# Remodelling a minibinder against an OsmC family peroxiredoxin

The target was an OsmC family peroxiredoxin.

Target sequence: MADISRKASAHWQGDLRSGQGTVSTESGTLQGAQYSFKTRFEQGSGTNPEELLASAHAGCFTMQLSALLANHGHTVEDLRTEATCEMVKDGPGFKISTMRLVVRGKVGGSDQADFEEHVRQAADMCPMSRIMKGNVDITHEAILE

Starting binder: MSMSNDEMIIEAAIAMLLGMKAAAEGDEELAEQAIEAWSEATGGNEEYTQDFKDWLKTMMGEQ

Structure prediction before any mutation:
Amino acid sequence: MADISRKASAHWQGDLRSGQGTVSTESGTLQGAQYSFKTRFEQGSGTNPEELLASAHAGCFTMQLSALLANHGHTVEDLRTEATCEMVKDGPGFKISTMRLVVRGKVGGSDQADFEEHVRQAADMCPMSRIMKGNVDITHEAILE
Amino acid sequence: MSMSNDEMIIEAAIAMLLGMKAAAEGDEELAEQAIEAWSEATGGNEEYTQDFKDWLKTMMGEQ
């Protein structure tokens, strides 16, 4: 059990180029802040570093997943990712211990096993994941809807 | 630079958010700034920098 937890979420509809998405933070600094090739990502004011990390990881991962699925010929209708950043006591302070990614997808042409494999690949390939490995335990759960 | 792993990861997250914004807006100048910020945050690690460049290239719609 973590001593402190922070959450953020990302939602993506469509493929990478024609799709659009939002990112939201638990503090409400980002509330469905849109991001796409055609819309601006609005930055909120006043958030904490761990919430920003969870937002960045959720976004990075979800965009990577969308690209992988589309590249393999799947139709990405909807991806919703929740990233939970957990911290544990480390001496007089805290350190980041775990990032949990739970993604729910509506993906044409896929089945649960295929979706799980793409989620695993996206979690391995995402630049945020690559710099975190060795210091932060990253877990992922894939739910095809 | 004398940052802990947690500090590096947090600074890199800020650069990632800039990259996401650059991709969403098609802002190539911001993309270059995000790459620089990412490289600085990750200590100039060549593999991590290339990972970010590849990701950003894909998200920016470049071949």
């Amino acid at each position: 059990m973590a001593d402190i937890s922070r959450k953020a979420s990302a939602h993506w509809q469509g493929d990478l180029r024609s799709g659009q998405g939002t990112v939201s933070t638990e503090s409400g600094t980002l509330q469905g802040a849109q991001y796409s090739f055609k819309t601006r990502f609005e930055q909120g004011s006043g958030t904490n570093p761990e919430e920003l990390l969870a937002s960045a990881h959720a976004g990075c991962f979800t965009m990577q997943l969308s690209a992988l699925l589309a590249n393999h010929g799947h139709t990405v209708e909807d991806l919703r990712t929740e990233a939970t950043c957990e911290m544990v006591k480390d001496g007089p302070g805290f350190k980041i211990s775990t990032m949990r990614l739970v993604v729910r997808g509506k993906v044409g042409g896929s089945d649960q096993a295929d979706f799980e494999e793409h989620v695993r690949q996206a979690a391995d390939m995402c630049p945020m994941s690559r710099i975190m490995k060795g210091n932060v335990d990253i877990t992922h759960e894939a739910i095809l809807e | 630079m004398s940052m802990s792993n947690d500090e590096m990861i947090i600074e890199a997250a800020i650069a990632m958010l800039l990259g996401m914004k650059a991709a969403a807006e098609g802002d190539e100048e911001l993309a270059e700034q995000a790459i620089e910020a990412w490289s600085e945050a990750t200590g100039g690690n060549e593999e991590y920098t290339q990972d970010f460049k590849d990701w950003l290239k894909t998200m920016m719609g470049e071949q």

All structures and binding outcomes described here were computed, and none was measured.

## 1. N5R

The predicted outcome of N5R was an improvement in binding over the starting design. On the binder's first helix, N5 had packed against target loop residue N135 and hydrogen-bonded to it. Arginine kept the packing and reached the backbone of target I131 and K133, while binder D6 picked up a hydrogen bond to N135. The longer reach of this hydrogen-bond donor probably helped in this setting. The mutant became the parent, the best design so far and the basis for further replacements.

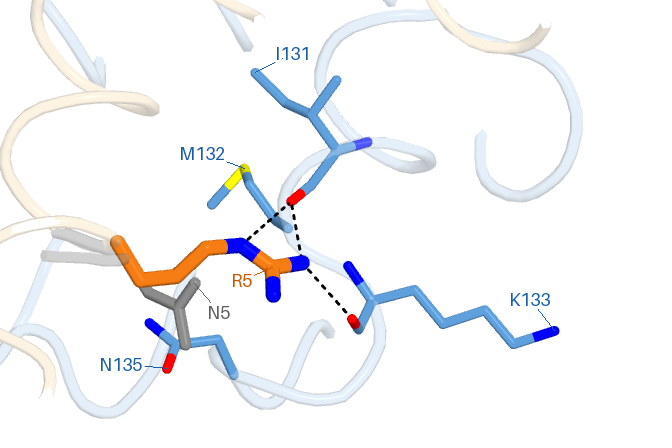
N5R beside target I131, M132, K133 and N135, with the old side chain gray, the new one orange and target residues blue. The close-ups each come from a single predicted structure, whose polar contacts are dashed; the text counts only contacts that most of the models share.

## 2. I9Y + T42V + F52L

With I9Y + T42V + F52L, the binder was predicted to outperform the parent. Binder Y9 preserved isoleucine's packing against target L53, I131 and M132, extended it to V136, and hydrogen-bonded to N135. Binder R5 traded its backbone bonds for a bond to N135, which D6 released. Binder positions 42 and 52 only grazed the target before and after. Fuller coverage of the hydrophobic patch was a plausible explanation, but the replacements came together and none could take sole credit. All three were carried forward.

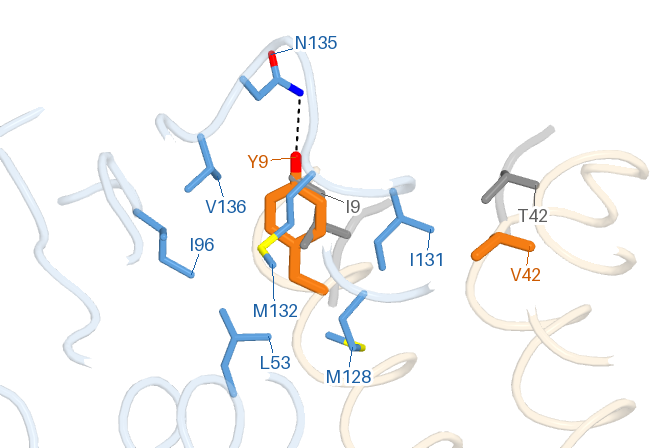
I9Y and T42V with target L53, I96, M128, I131, M132, N135 and V136.

## 3. M16F + Q33E + W38F

Compared with the parent, the computed binding outcome for M16F + Q33E + W38F was a loss. Binder F16 still met target C60, P127 and M128 but missed A56. On the second helix, W38 had covered target P127, M128 and I131, whereas the smaller phenylalanine reached only I131. Binder position 33 made no lasting contact. The pose shifted and binder L17 left target L52, suggesting that this surface was better fitted by a flexible methionine and a broad indole.

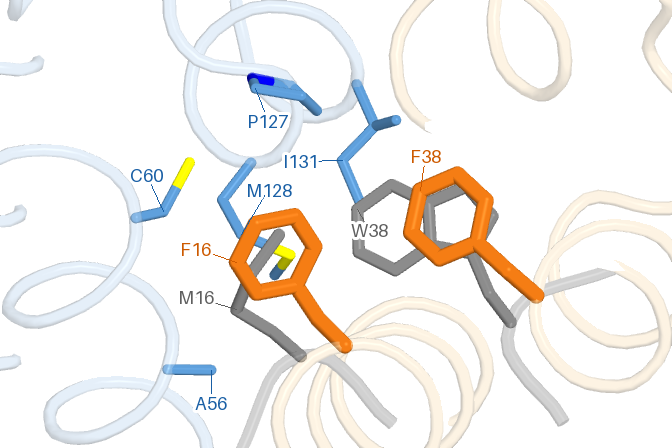
M16F and W38F with target A56, C60, P127, M128 and I131.

## 4. I10F + A13M + K21S

Introducing I10F + A13M + K21S weakened predicted binding. Binder F10 added target I96 to the existing contacts with P49 and L53, and M13 reached target L52 and A56 as well as L53. Binder position 21 remained off the interface. However, the binder moved, and its I14 and L17 both lost target L52. The extra bulk may have displaced the first helix at its neighbours' expense.

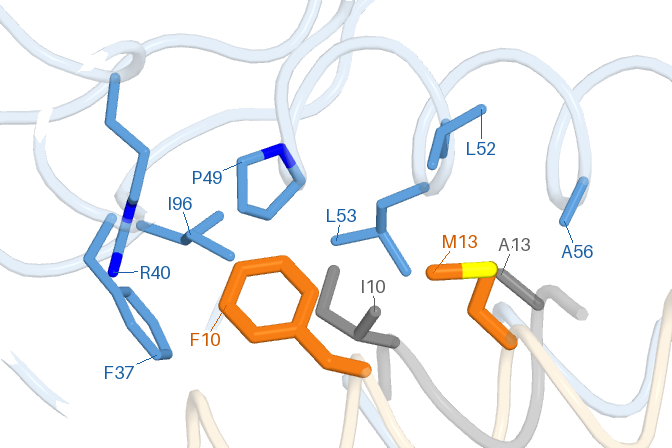
I10F and A13M among target residues including P49, L52, L53, A56 and I96.

## 5. D6N

For the binder carrying D6N, modelled association was on par with the parent. The side chain still rested on target I96, but its hydrogen bond moved along the strand from the backbone of I96 to that of F94. This looked like an even exchange, and the parent kept D6.

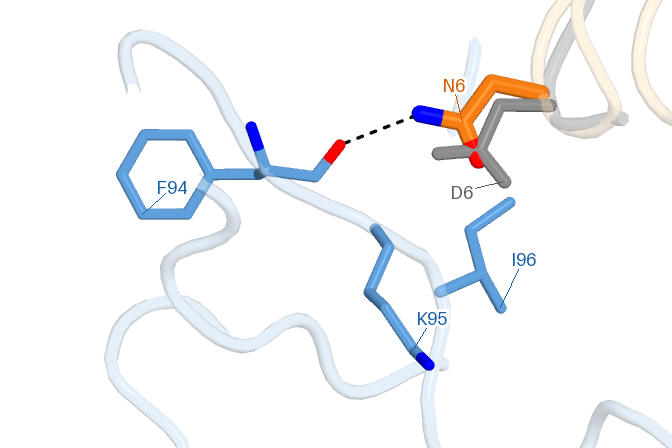
D6N near target F94, K95 and I96, with the old binder superposed on the new pose.

## 6. Y9L

When the binder was modified by Y9L, its predicted affinity held steady. Leucine retained target L53 and I131 but gave up M132, V136 and the bond to N135. Binder R5 exchanged its existing N135 bond for bonds to the backbone of target I96 and N135, while binder I14 and L17 lost target L52. The tyrosine was apparently dispensable, perhaps because R5 compensated, although it stayed in the parent.

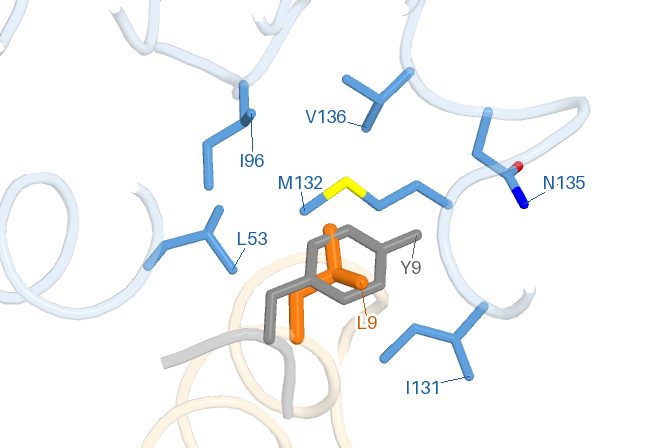
Y9L with target L53, I96, I131, M132, N135 and V136.

## 7. R5T

The predicted outcome of R5T was essentially no change in binding. Binder R5 had packed against and bonded to target N135, but also lay near the positive charge of target K95. Threonine only brushed N135, and in the shifted pose binder M59 met target Q64. Relief from repulsion may have offset the lost bond.

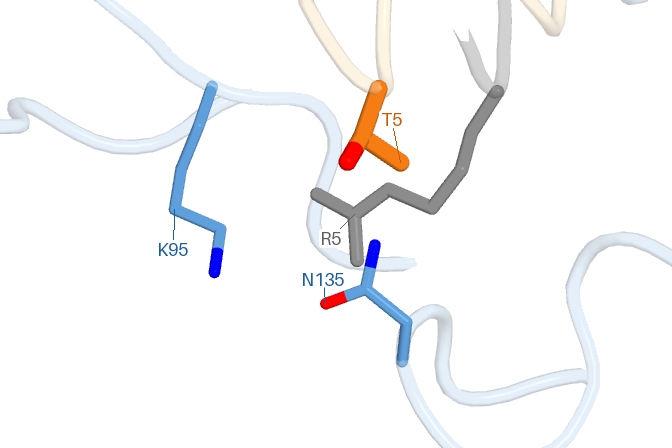
R5T beside target K95 and N135.

## 8. E29Q

The E29Q mutant was predicted to perform like the parent. Neither residue at this site on the binder's second helix touched the target consistently, so removing the charge had no evident interaction to disturb.

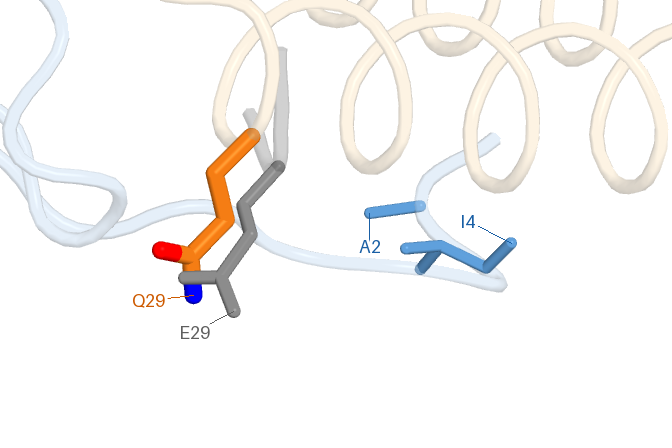
E29Q shown with target A2 and I4.

## 9. D6L + L18D + E47Y

Against the parent, the computed binding outcome for D6L + L18D + E47Y was a large loss. No reliable pose emerged, so the new contacts were unknown. In the parent, D6 had bonded to the backbone of target I96, E47 had skimmed target R130, and L18 had made no persistent contact. A leucine side chain could not supply that hydrogen bond, and aspartate at 18 might have destabilized the binder's fold, but these effects could not be separated.

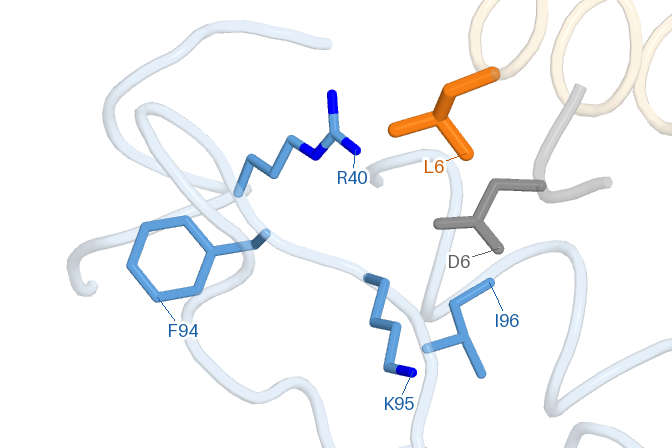
D6L near target R40, F94, K95 and I96, with the mutant superposed on the parent's pose.

## 10. R5N

The reversion R5N left predicted binding about where it was. Asparagine made only glancing contact with target N135, giving up arginine's hydrogen bond along with its unfavorable approach to target K95. Binder I14 also lost target L52. Arginine's early advantage thus seemed to depend on the surrounding sequence, which had since changed.

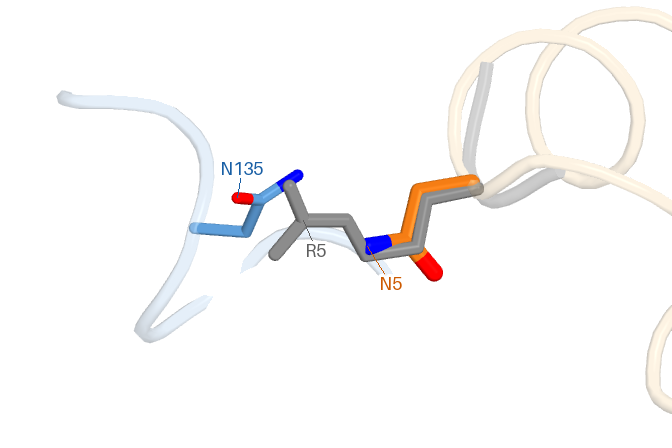
R5N beside target N135, with the old binder superposed on the new pose.

## 11. R5K + M20W + Q33T

For the binder carrying R5K + M20W + Q33T, modelled association was strongly disfavored relative to the parent. Binder M20 had lain against G59 and M63 on a target helix. Tryptophan kept M63 but left G59 for the target aromatics W12, Y35 and F37. Binder K5 scarcely reached target N135, and position 33 stayed out of contact. Given the tolerance at position 5, suspicion fell on the indole, perhaps too bulky for the surface over G59. It was not tested alone, however, and the contacts did not explain so large a loss.

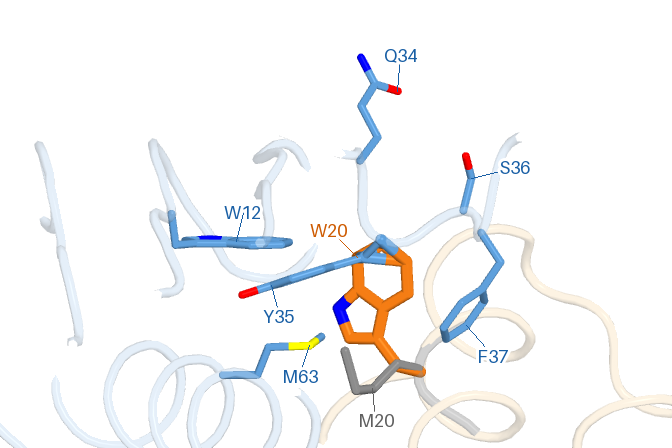
M20W among target residues including W12, Y35, F37 and M63, with the old binder superposed on the new pose.

## 12. Q63I

With Q63I, predicted affinity held steady. The binder's last residue found no stable partner on the target as either glutamine or isoleucine. Binder L17 gained contact with target F37, without evident benefit.

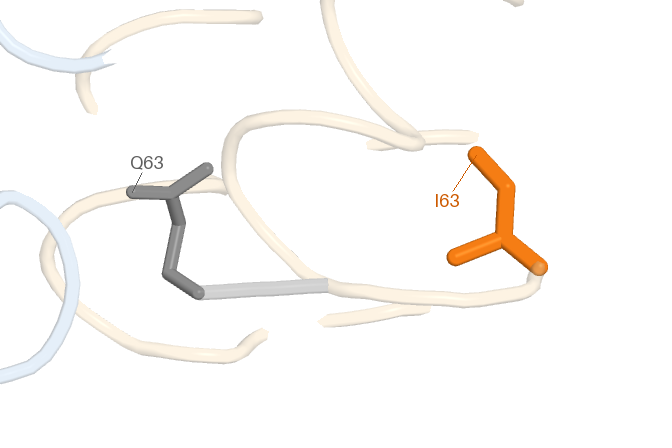
Q63I, with the old binder superposed on the new pose and no target residue near enough to draw.

## 13. R5Q

The computed outcome of R5Q was no appreciable change in binding. The pose shifted, and glutamine only grazed target N135. As with threonine and asparagine, losing arginine's hydrogen bond may have been balanced by removing its charge from beside target K95.

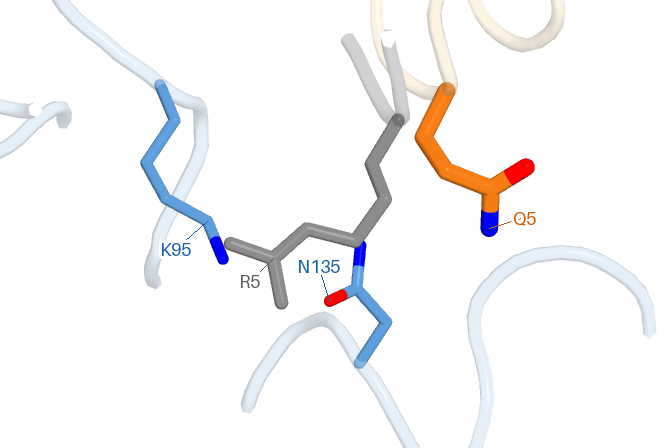
R5Q beside target K95 and N135.

## 14. M16S + M20K + Y48V

The M16S + M20K + Y48V mutant was predicted to underperform the parent by a wide margin, and could not be placed on the target with confidence. In the parent, M16 had covered target A56, C60, P127 and M128, M20 had covered G59 and M63, and Y48 on the third helix had leaned on I131. Shortening positions 16 and 48 while putting a charge at 20 probably removed too much hydrophobic packing, though each replacement's share was unknown.

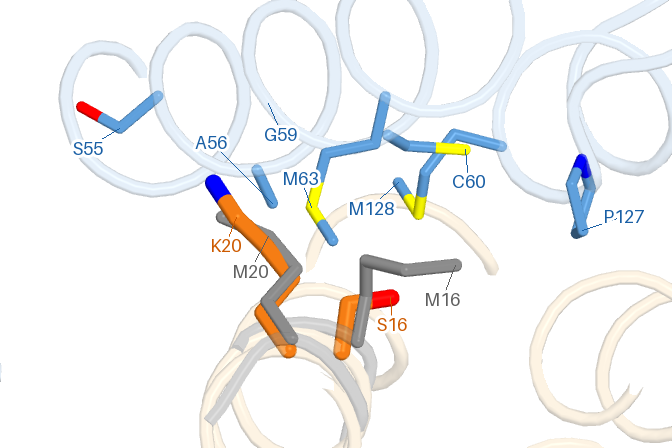
M20K and M16S near target A56, G59, C60, M63, P127 and M128, with the mutant superposed on the parent's pose.

## 15. E29L

Relative to the parent, the predicted binding outcome for E29L was a wash. Leucine, like glutamate, formed no sustained contact with the target. Binder I14 slipped off target L52 at no apparent cost.

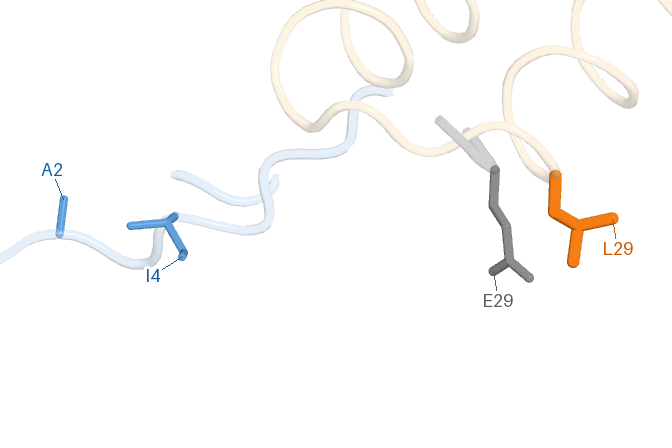
E29L shown with target A2 and I4.

## 16. D6N + E11A + G19A

Introducing D6N + E11A + G19A strengthened predicted binding. Binder N6 bonded to the backbone of target F94, giving up aspartate's bond and packing at I96. Binder positions 11 and 19 had no regular target contact before or after, so the contacts did not explain the gain. Since D6N alone had been neutral, the alanines probably contributed, alone or together with it. Alanine favors a helix much more than glycine does and may have steadied the first helix. This mutant became the parent.

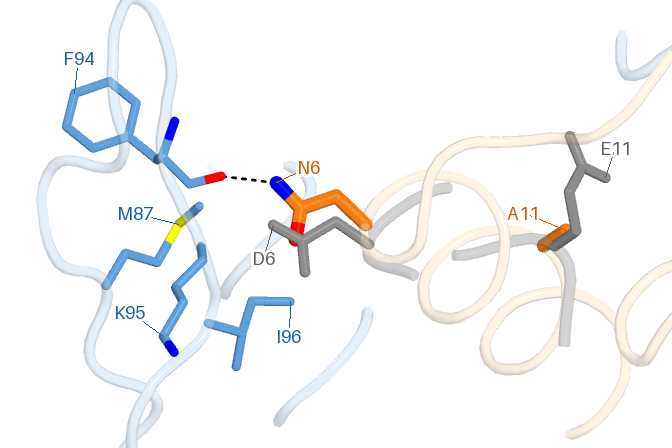
D6N and E11A with target M87, F94, K95 and I96.

## 17. R5S + M16F + W38F

For the binder carrying R5S + M16F + W38F, modelled association was disfavored relative to the new parent. Binder S5 retained little of the packing against target N135, F16 lost target A56, and F38 merely skimmed target P127, M128 and I131. Binder N6 gained a bond to the target I96 backbone and L17 met target F37, but I14 and L17 both left target L52. The phenylalanine pair had now accompanied a loss twice, which implicated it without showing which member mattered.

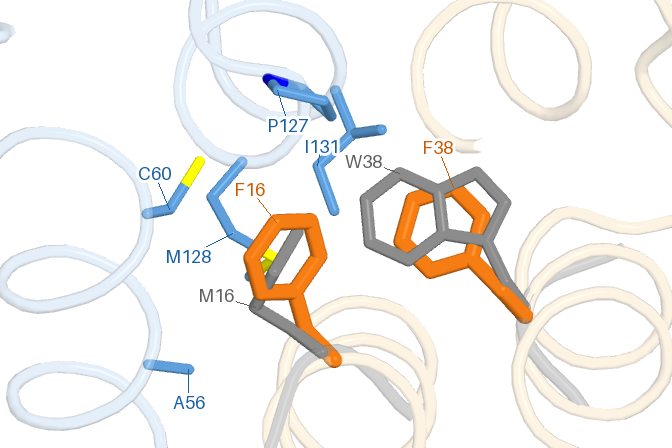
M16F and W38F near target A56, C60, P127, M128 and I131, with the old binder superposed on the new pose.

## The resulting design

The best design was mutant 16, which carried N5R + D6N + I9Y + E11A + G19A + T42V + F52L. It was predicted to bind far better than the starting design, with a confidently modelled interface.

Final binder: MSMSRNEMYIAAAIAMLLAMKAAAEGDEELAEQAIEAWSEAVGGNEEYTQDLKDWLKTMMGEQ

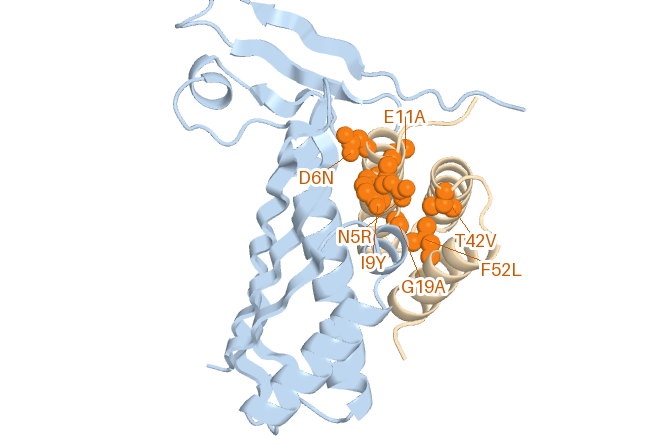
The whole final complex, with the target pale blue, the binder pale orange and side chains that differ from the start as orange spheres.

## What this target wants from a binder

The predictions favored a closely fitted hydrophobic face on the binder's first helix. Y9 lay against target L53, I96, I131, M132 and V136, although leucine had served about equally well. Binder I10, A13, I14 and L17 covered target P49, L52, L53 and A56. Flexible methionines suited binder positions 16 and 20, over the target surface around G59, C60, M63 and M128.

The other helices supplied large aromatics, with W38 over target P127, M128 and I131, and Y48 against I131. Binder W55 bonded to the backbone of target C60, M59 packed against target M63 and A67, and the acidic E47 and D51 formed salt bridges with target R130. Binder D51, W55 and M59 were never varied, so their value was inferred from structure alone.

At the polar edge, binder position 5 accepted several polar side chains, and position 6 took aspartate or asparagine, each bonding to the target strand's backbone. The predictions also favored alanines at binder positions 11 and 19 alongside N6. They disfavored combinations that enlarged positions 10 and 13, put phenylalanine at both 16 and 38, placed tryptophan at 20, or paired lysine there with smaller residues at 16 and 48, as well as D6L + L18D + E47Y. Each of these warnings came from replacements made together, and applied most securely to those combinations.